# Reading a nanobody interface with a PucR family regulator

The target is a PucR family transcriptional regulator from Rubrobacter, possibly a single domain of it.

Target sequence: MSPEPQDLDRLLGDLGGSEVLDGFAALISPLERYDREHNSDLAKTLRVYFESNANASEAAQRLYLHRNSLNYRLLRVQSITGLDLGDPKAKLALQLGLLRATERDRANEPQHPQQVAGNGDRNSQG

Starting nanobody (both chains are numbered sequentially, not by an antibody scheme): QVQLQESGGGLVQAGGSLRLSCAASGSTLRILYMGWYRQAPGKQREFVAISIFLLDIAAGSVKGRFTISRDNAKNTVYLQMNSLEPEDTAVYYCNVLVGKTEYWGQGTQVTVSA

Predicted structure:
């Protein structure tokens, strides 16, 4: 029996929620800090690049950027992280870091804290 | 509480080699990664190498010259630095993640003379 596509998405989500990936997220942190300080989108650029199978032309199209602008952003990513995007191990580590960072951002977003039915806070006043 | 003991720094001629080590000790260590960063005068601290899971990754600027390795039985990470250049002169810091807490060593000076 072949796994269904939603099974893969669930497995990746579960993996991204695992604190064992916190070390990989630390590789992304300098990029996130830079984006906050300069109001830039380098982390998003890197995500789209990997989602485009590391194809710079496709990533530029998806980001509505000229190819040269994308290439400049990727050079900035390498400078800020210290990692070579041509190194397969560095690419894997960055993808795992992005997976973890995305899940932490999702979990930390204020989505109206759930007062879960049947749990203490939820049952207190409901 | 985690204690980090760094050693192996010093003065070396360009083209030479050094081996840094960093041993982590403490009660029940759940180490998620061990790695090295460096800071040259007037510059930001920068990534050098990390050992995480089964991956040993060096920064692009030192790839091929520096090799990270790890002895899990001793909770010790090593940085073998070959073909040293004056640009490698910096304070090198051990960095360890245990659970959710990052620990940093005191730093060891590496000086590469021309």

All the structures and binding effects here are predicted by computation, and none is measured.

## The CDR1 and CDR2 side chains

What does Y33K/I57T do to the starting nanobody?

Prediction: The mutant ranks far lower, so the starting design remains the running best. Before the swaps, CDR1's Tyr33 rests on target Gly23 and Ala26, and CDR2's Ile57 lies against target Lys89 and Ala90. Afterwards, no reliable binding pose emerges. Putting a charge and a hydroxyl into largely nonpolar contacts may be costly, though either swap could be responsible.

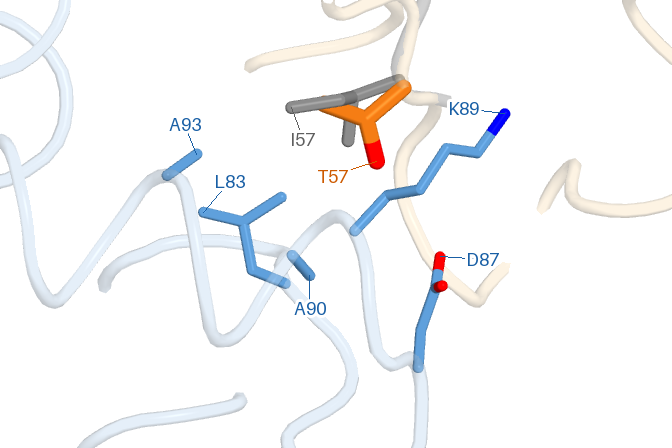
I57T, overlaid on the earlier pose near target Lys89 and Ala90, with the old side chain gray, the new one orange and target residues blue. Each close-up shows one of several predicted models, with close polar atoms joined by dashes; only those that persist from model to model count as bonds in the text.

How does F53G/G99R fare?

Prediction: It ranks higher and becomes the running best. In CDR2, Phe53 packs against target Val20 and Phe24, a contact that glycine gives up. In CDR3, Gly99 has no stable contact, while arginine just reaches the target's acidic Glu19 and Asp22. Complementary charge or a more flexible CDR2 could explain the gain.

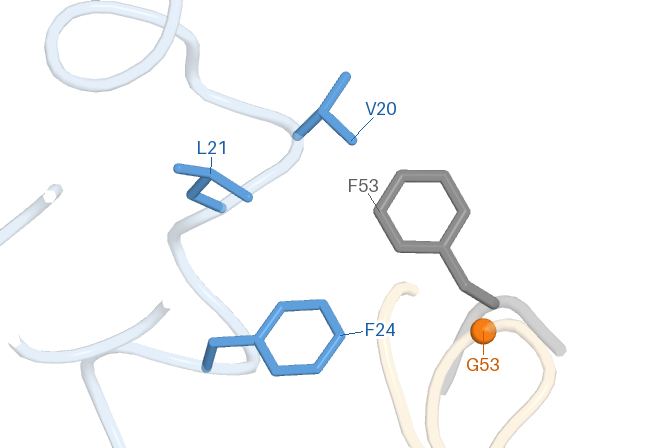
F53G beside target Val20, Leu21 and Phe24.

What happens with Y33S alone?

Prediction: This mutant outperforms the running best in silico and replaces it. The CDR1 tyrosine covers target Gly23 and Ala26, whereas serine only grazes Gly23. Less contact is better here, perhaps because glycine leaves the target helix's backbone exposed and a small side chain lets the nanobody settle closer.

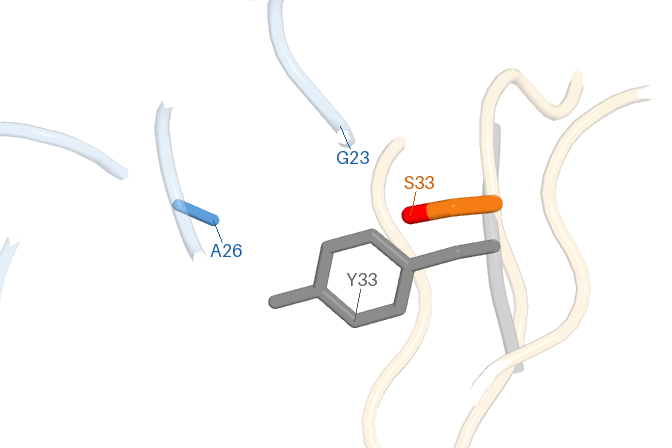
Y33S beside target Gly23 and Ala26.

## The CDR3 loop

What is the effect of K100W in CDR3?

Prediction: The swap is predicted to be severely damaging and is dropped. The binder's Lys100 sits near the target's Arg100, an apparently unfavorable pairing of like charges. Tryptophan removes that pairing but finds no lasting contact. Target Glu19 and Asp22 are also nearby, so the lysine's charge may do more good than harm.

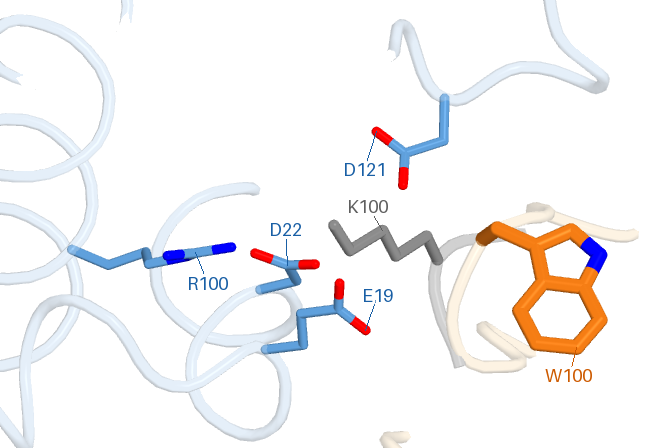
K100W with target Glu19, Asp22 and Arg100.

How does I57D/L97Y/R99H/K100Y compare?

Prediction: It ranks far below the running best, which stays. No dependable pose remains. CDR2 trades Ile57, which packs against target Lys89 and Ala90, for an acid. CDR3 loses Leu97 and Arg99, both touching target Asp22, along with Lys100. Burying a carboxylate and stripping positive charge near an acidic patch are both plausible causes.

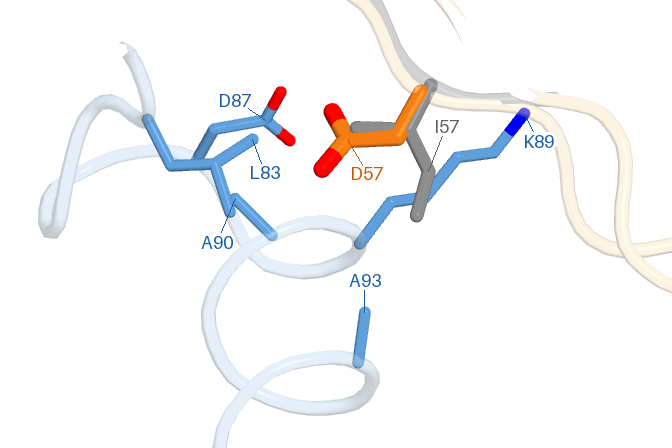
I57D, overlaid on the earlier pose near target Asp87, Lys89 and Ala90.

## In and around CDR2

What comes of S33N/I50F?

Prediction: The pair underperforms badly in silico and is not kept. CDR1's Asn33 packs on target Gly23 and hydrogen bonds to its backbone, where serine only brushes it. CDR2's Phe50 meets target Leu27, as isoleucine does. However, the binder's Ile57 loses target Ala90, suggesting that the added bulk shifts the nanobody at a cost the hydrogen bond cannot repay.

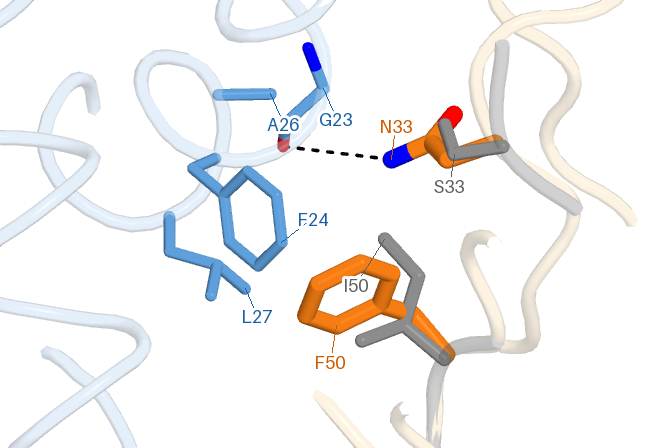
I50F and S33N beside target Gly23, Phe24, Ala26 and Leu27.

What does D56N/E102S change?

Prediction: The ranking is about the same, and the running best stands. CDR2's position 56 skims target Lys89 as either aspartate or asparagine. CDR3's Glu102 lightly touches target Ala26, while serine does not, and the binder's Leu55 loses its contact with target Leu92. Neither acid appears essential.

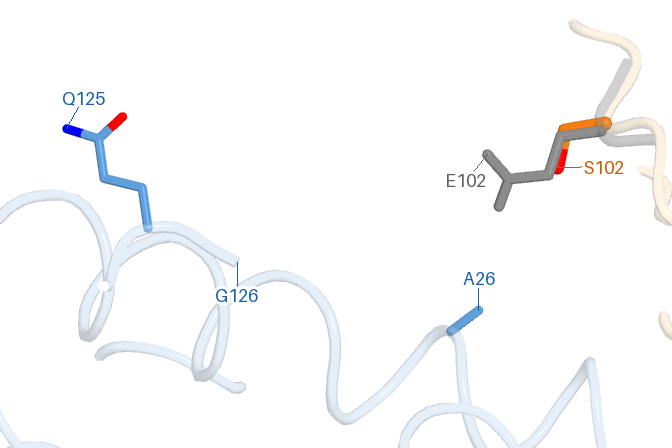
E102S with target Ala26, Gln125 and Gly126.

How about S33N/I50F/L55R/A59I?

Prediction: This mutant ranks much lower and is discarded. It has no trustworthy pose. On top of the previously unfavorable pair, it puts a charge in place of CDR2's Leu55, which packs against target Phe24 and Leu92, and enlarges Ala59 beside target Gly82. Since S33N/I50F already does poorly, little can be inferred about those additions.

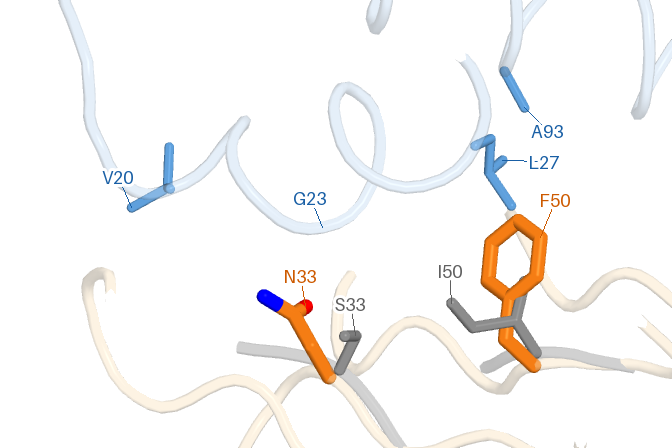
I50F and S33N, overlaid on the earlier pose near target Gly23 and Leu27.

What does I52V do in CDR2?

Prediction: It is predicted to be tolerated, with no real change in rank, and is not adopted. Valine packs against target Gly23 and Phe24 just as isoleucine does, and the binder's Leu55 picks up target Ala93. Either branched, nonpolar side chain seems to suit this spot.

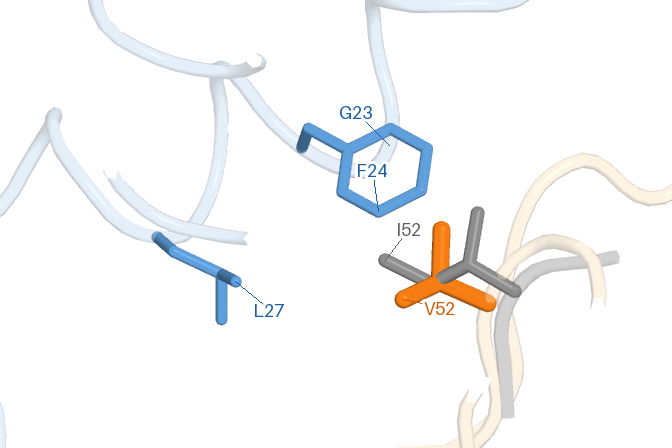
I52V beside target Gly23, Phe24 and Leu27.

What about R30G/I52V/L54G?

Prediction: The combination ranks higher and takes over as the running best. CDR1's Arg30 forms a salt bridge with target Glu19 in the starting design, but by now neither it nor CDR2's Leu54 holds a steady contact, and nor do the glycines. Val52 stays on target Gly23 and Phe24, while framework Phe47 gains target Gly82. As I52V alone is neutral, the glycines may help by letting the loops adjust.

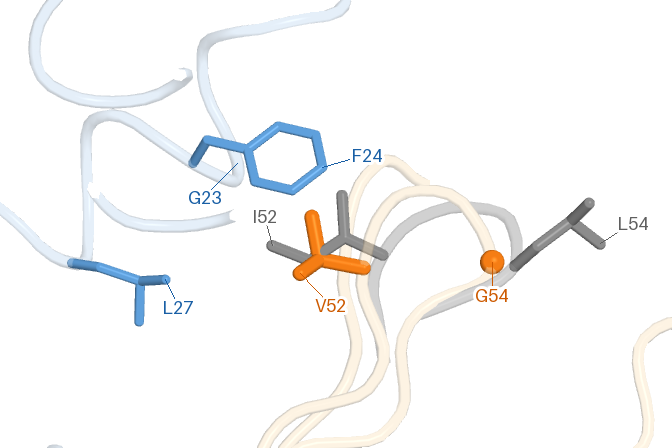
I52V and L54G with target Gly23, Phe24 and Leu27.

How does D56E in CDR2 rank?

Prediction: It comes out roughly level, leaving the running best unchanged. Both acids make only glancing contact with target Lys89, so the longer side chain seems to add nothing useful at this edge of the interface.

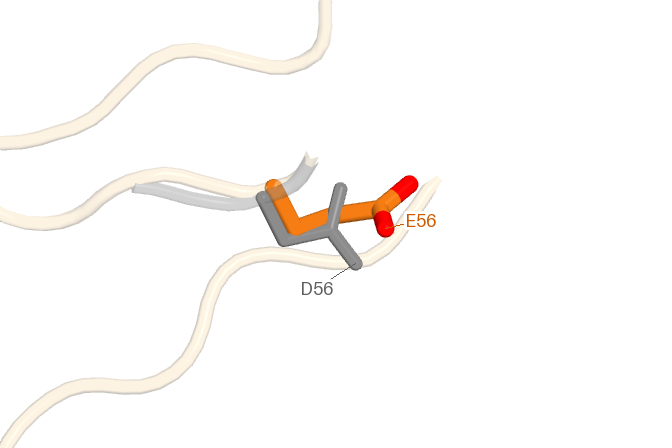
D56E, with no target residue close enough to be drawn.

## The loops facing the helix around target Gly23

What follows from S33F/V52I/A58V/L97K?

Prediction: The mutant underperforms heavily in silico and is set aside. No convincing pose is found. It returns a ring to CDR1 beside target Gly23 and replaces CDR3's Leu97, which rests on target Asp22, with lysine. In CDR2, Ala58 has no regular contact to lose, and isoleucine has already suited position 52. Crowding at 33 would fit the Y33S result, but is not isolated here.

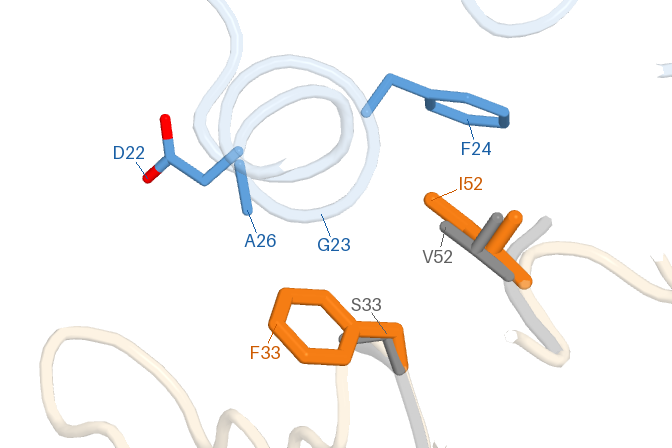
V52I and S33F, overlaid on the earlier pose near target Gly23, Phe24 and Ala26.

Where does L29S/I50V/V52I/A58P land?

Prediction: These swaps are predicted to be advantageous together, giving a new running best. CDR1's position 29 stays clear of the target. In CDR2, Val50 touches target Leu27 more lightly than isoleucine, Ile52 keeps target Gly23 and Phe24, and Pro58 newly grazes target Asp87. These contacts do not explain the gain, though proline may stiffen the loop.

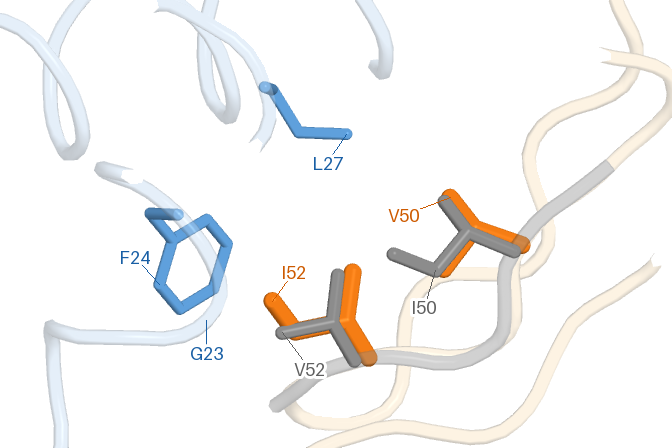
V52I and I50V beside target Gly23, Phe24 and Leu27.

What does L32F/K100Q do?

Prediction: It ranks far lower, and the running best holds. CDR1's Leu32 packs against target Val20 and Asp22, whereas phenylalanine leaves Val20 and lies across Glu19, Asp22 and Gly23. CDR3's Lys100 now forms salt bridges with target Glu19 and Asp22, which glutamine reduces to a hydrogen bond with Asp22. Losing the charge probably matters, as with K100W, but the ring may contribute.

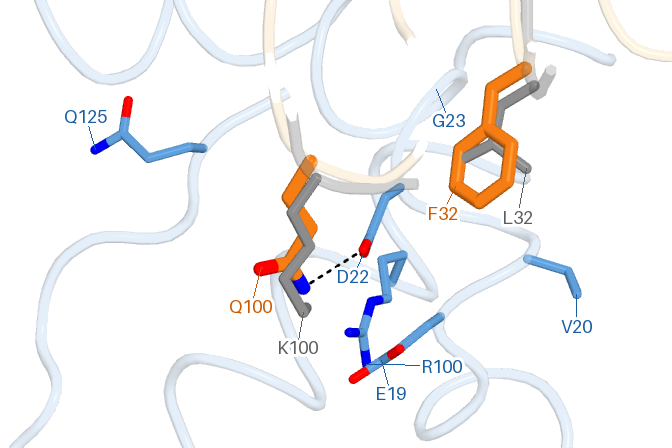
L32F and K100Q with target Glu19, Val20, Asp22 and Gly23.

## CDR2 and its neighbors

How does L55F/I57F fare in CDR2?

Prediction: This pair is predicted to be highly damaging and is not retained. Leu55 rests on target Leu92, but Phe55 finds no stable partner. Phe57 keeps target Lys89 and exchanges Ala90 for Phe24 and Ala93. The binder's Asp56 gains a backbone hydrogen bond to target Lys89, and its Leu97 packs on target Asp22. Even so, the rings may compete for space better suited to aliphatic side chains.

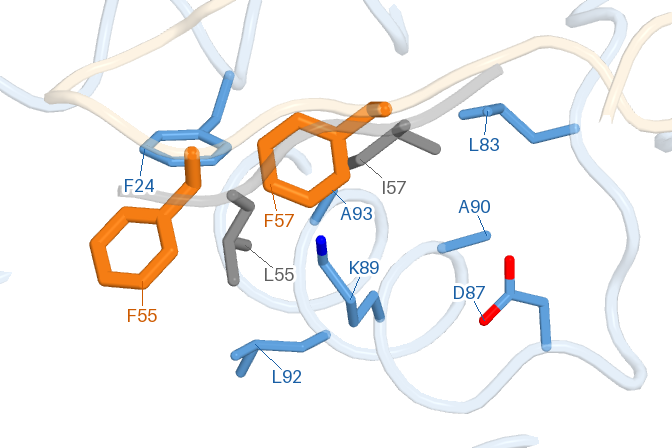
I57F and L55F among target Phe24, Lys89, Ala90, Leu92 and Ala93.

And L55F by itself?

Prediction: It ranks lower, though less sharply, so Leu55 stays. The ring keeps target Leu92 and adds Phe24, Lys89 and Ala93. Elsewhere on the binder, Phe47 gains target Leu27, Asp56 makes a backbone hydrogen bond to target Lys89, and Ile57 moves from target Lys89 to Ala93. That displacement may be the cost of the broader contact.

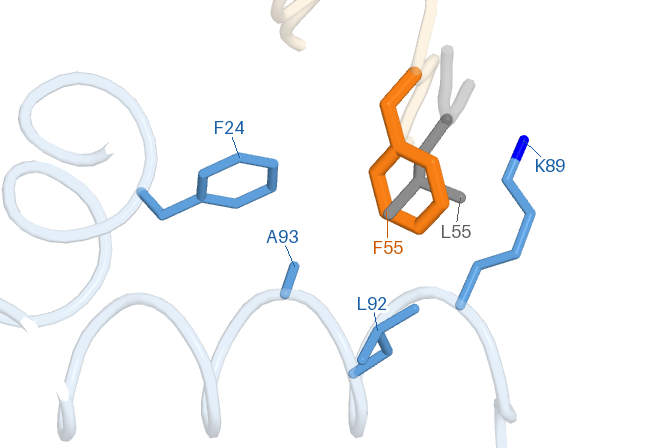
L55F beside target Phe24, Lys89, Leu92 and Ala93.

What is the outcome of I52T/A59Q in CDR2?

Prediction: The mutant falls far below the running best and is dropped. Its pose is unresolved. Threonine resembles the tolerated valine in shape, but brings a hydroxyl to where Ile52 packs against target Gly23 and Phe24. Glutamine adds length where Ala59 just meets target Gly82. Either polarity or crowding could be at fault.

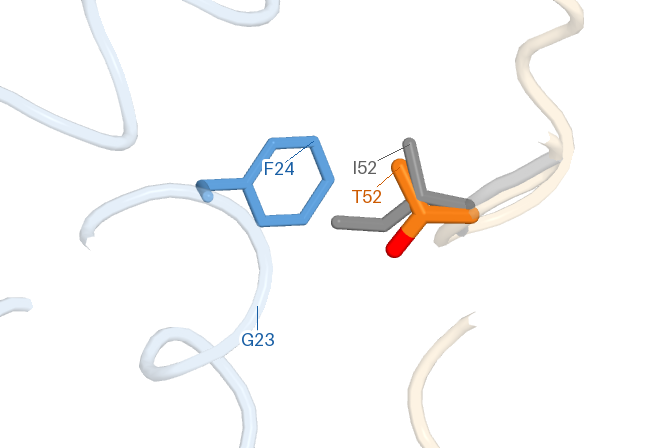
I52T, overlaid on the earlier pose near target Gly23 and Phe24.

How does V50P/L97F perform?

Prediction: It underperforms by a wide margin in silico, and the running best remains. CDR2's Val50 lightly touches target Leu27, and CDR3's Leu97 skims target Asp22 and Gly23. The mutant yields no credible pose. Proline may disrupt the strand at the base of CDR2, or phenylalanine may crowd the target helix.

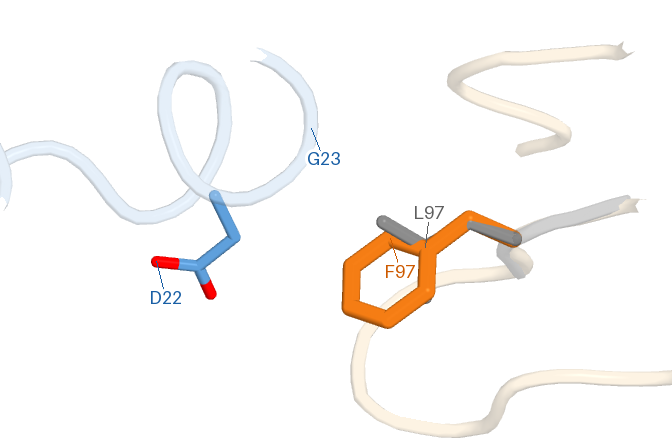
L97F, overlaid on the earlier pose near target Asp22 and Gly23.

What happens with I57D/P58Y/K100R?

Prediction: It ranks much lower and is not carried forward. No pose can be assigned with confidence. CDR2 loses Ile57's packing against target Lys89 and Ala90, as well as the proline beside target Asp87. In CDR3, arginine preserves the charge that Lys100 offers target Glu19 and Asp22. Suspicion therefore leans toward CDR2, although K100R is never tested alone.

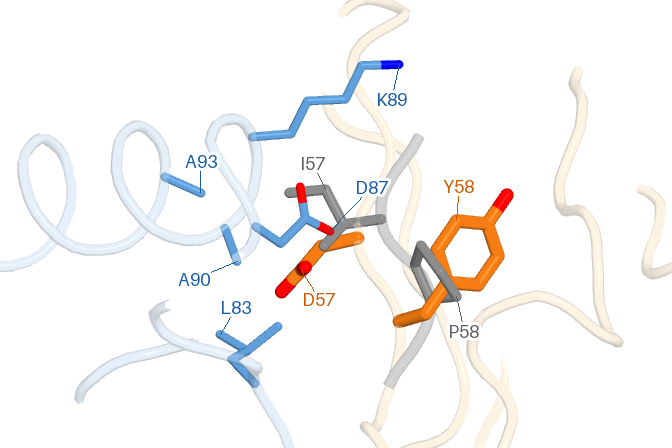
I57D and P58Y, overlaid on the earlier pose near target Asp87, Lys89 and Ala90.

## What this target wants from a binder

The overall best design carries L29S/R30G/Y33S/I50V/F53G/L54G/A58P/G99R. It ranks far higher than the starting nanobody, and its interface is predicted with confidence.

Final sequence: QVQLQESGGGLVQAGGSLRLSCAASGSTSGILSMGWYRQAPGKQREFVAVSIGGLDIPAGSVKGRFTISRDNAKNTVYLQMNSLEPEDTAVYYCNVLVRKTEYWGQGTQVTVSA

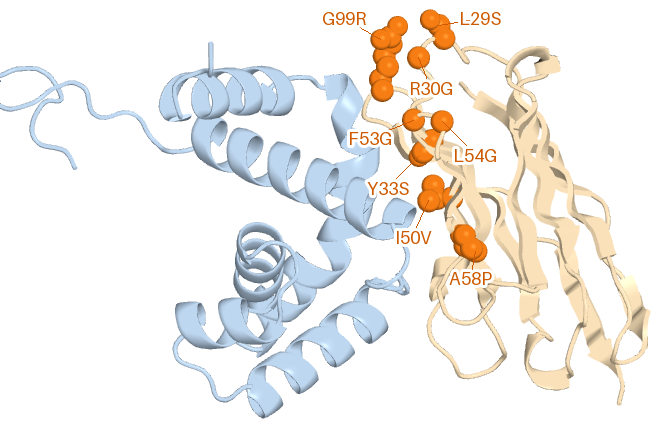
The final complex, with the target pale blue, the binder pale orange and side chains that differ from the start as orange spheres.

The predictions favor a nonpolar, aliphatic CDR2 surface: isoleucine or valine at 52 against target Gly23 and Phe24, Leu55 against target Leu92, and Ile57 against target Lys89 and Ala90. In CDR1, Leu32 packs on target Val20 and Asp22. The framework takes part too, with Phe47 on target Gly82 and Leu83, and Gly60 hydrogen bonding backbone to backbone with Gly82. Those framework residues are never varied, so their importance is inferred from the model.

Positive charge is favored opposite the target's acids. The binder's Lys100 pairs with target Glu19 and Asp22 despite the nearby target Arg100, and framework Lys63, also unvaried, pairs with target Asp87. Position 33 does best with a small serine. Small residues at 29, 30, 50, 53 and 54, along with Pro58 and Arg99, belong to improving combinations without earning individual credit. Position 56 is permissive.

The predictions most clearly disfavor phenylalanine at 55 and tryptophan at 100. Evidence from combined swaps also cautions against bulk at 33 and 50, polar residues at 52 and 57, and other losses of charge at 100. On this target, extra contact repeatedly accompanies a lower rank, so the favored binder has compact side chains that fit and charges that complement.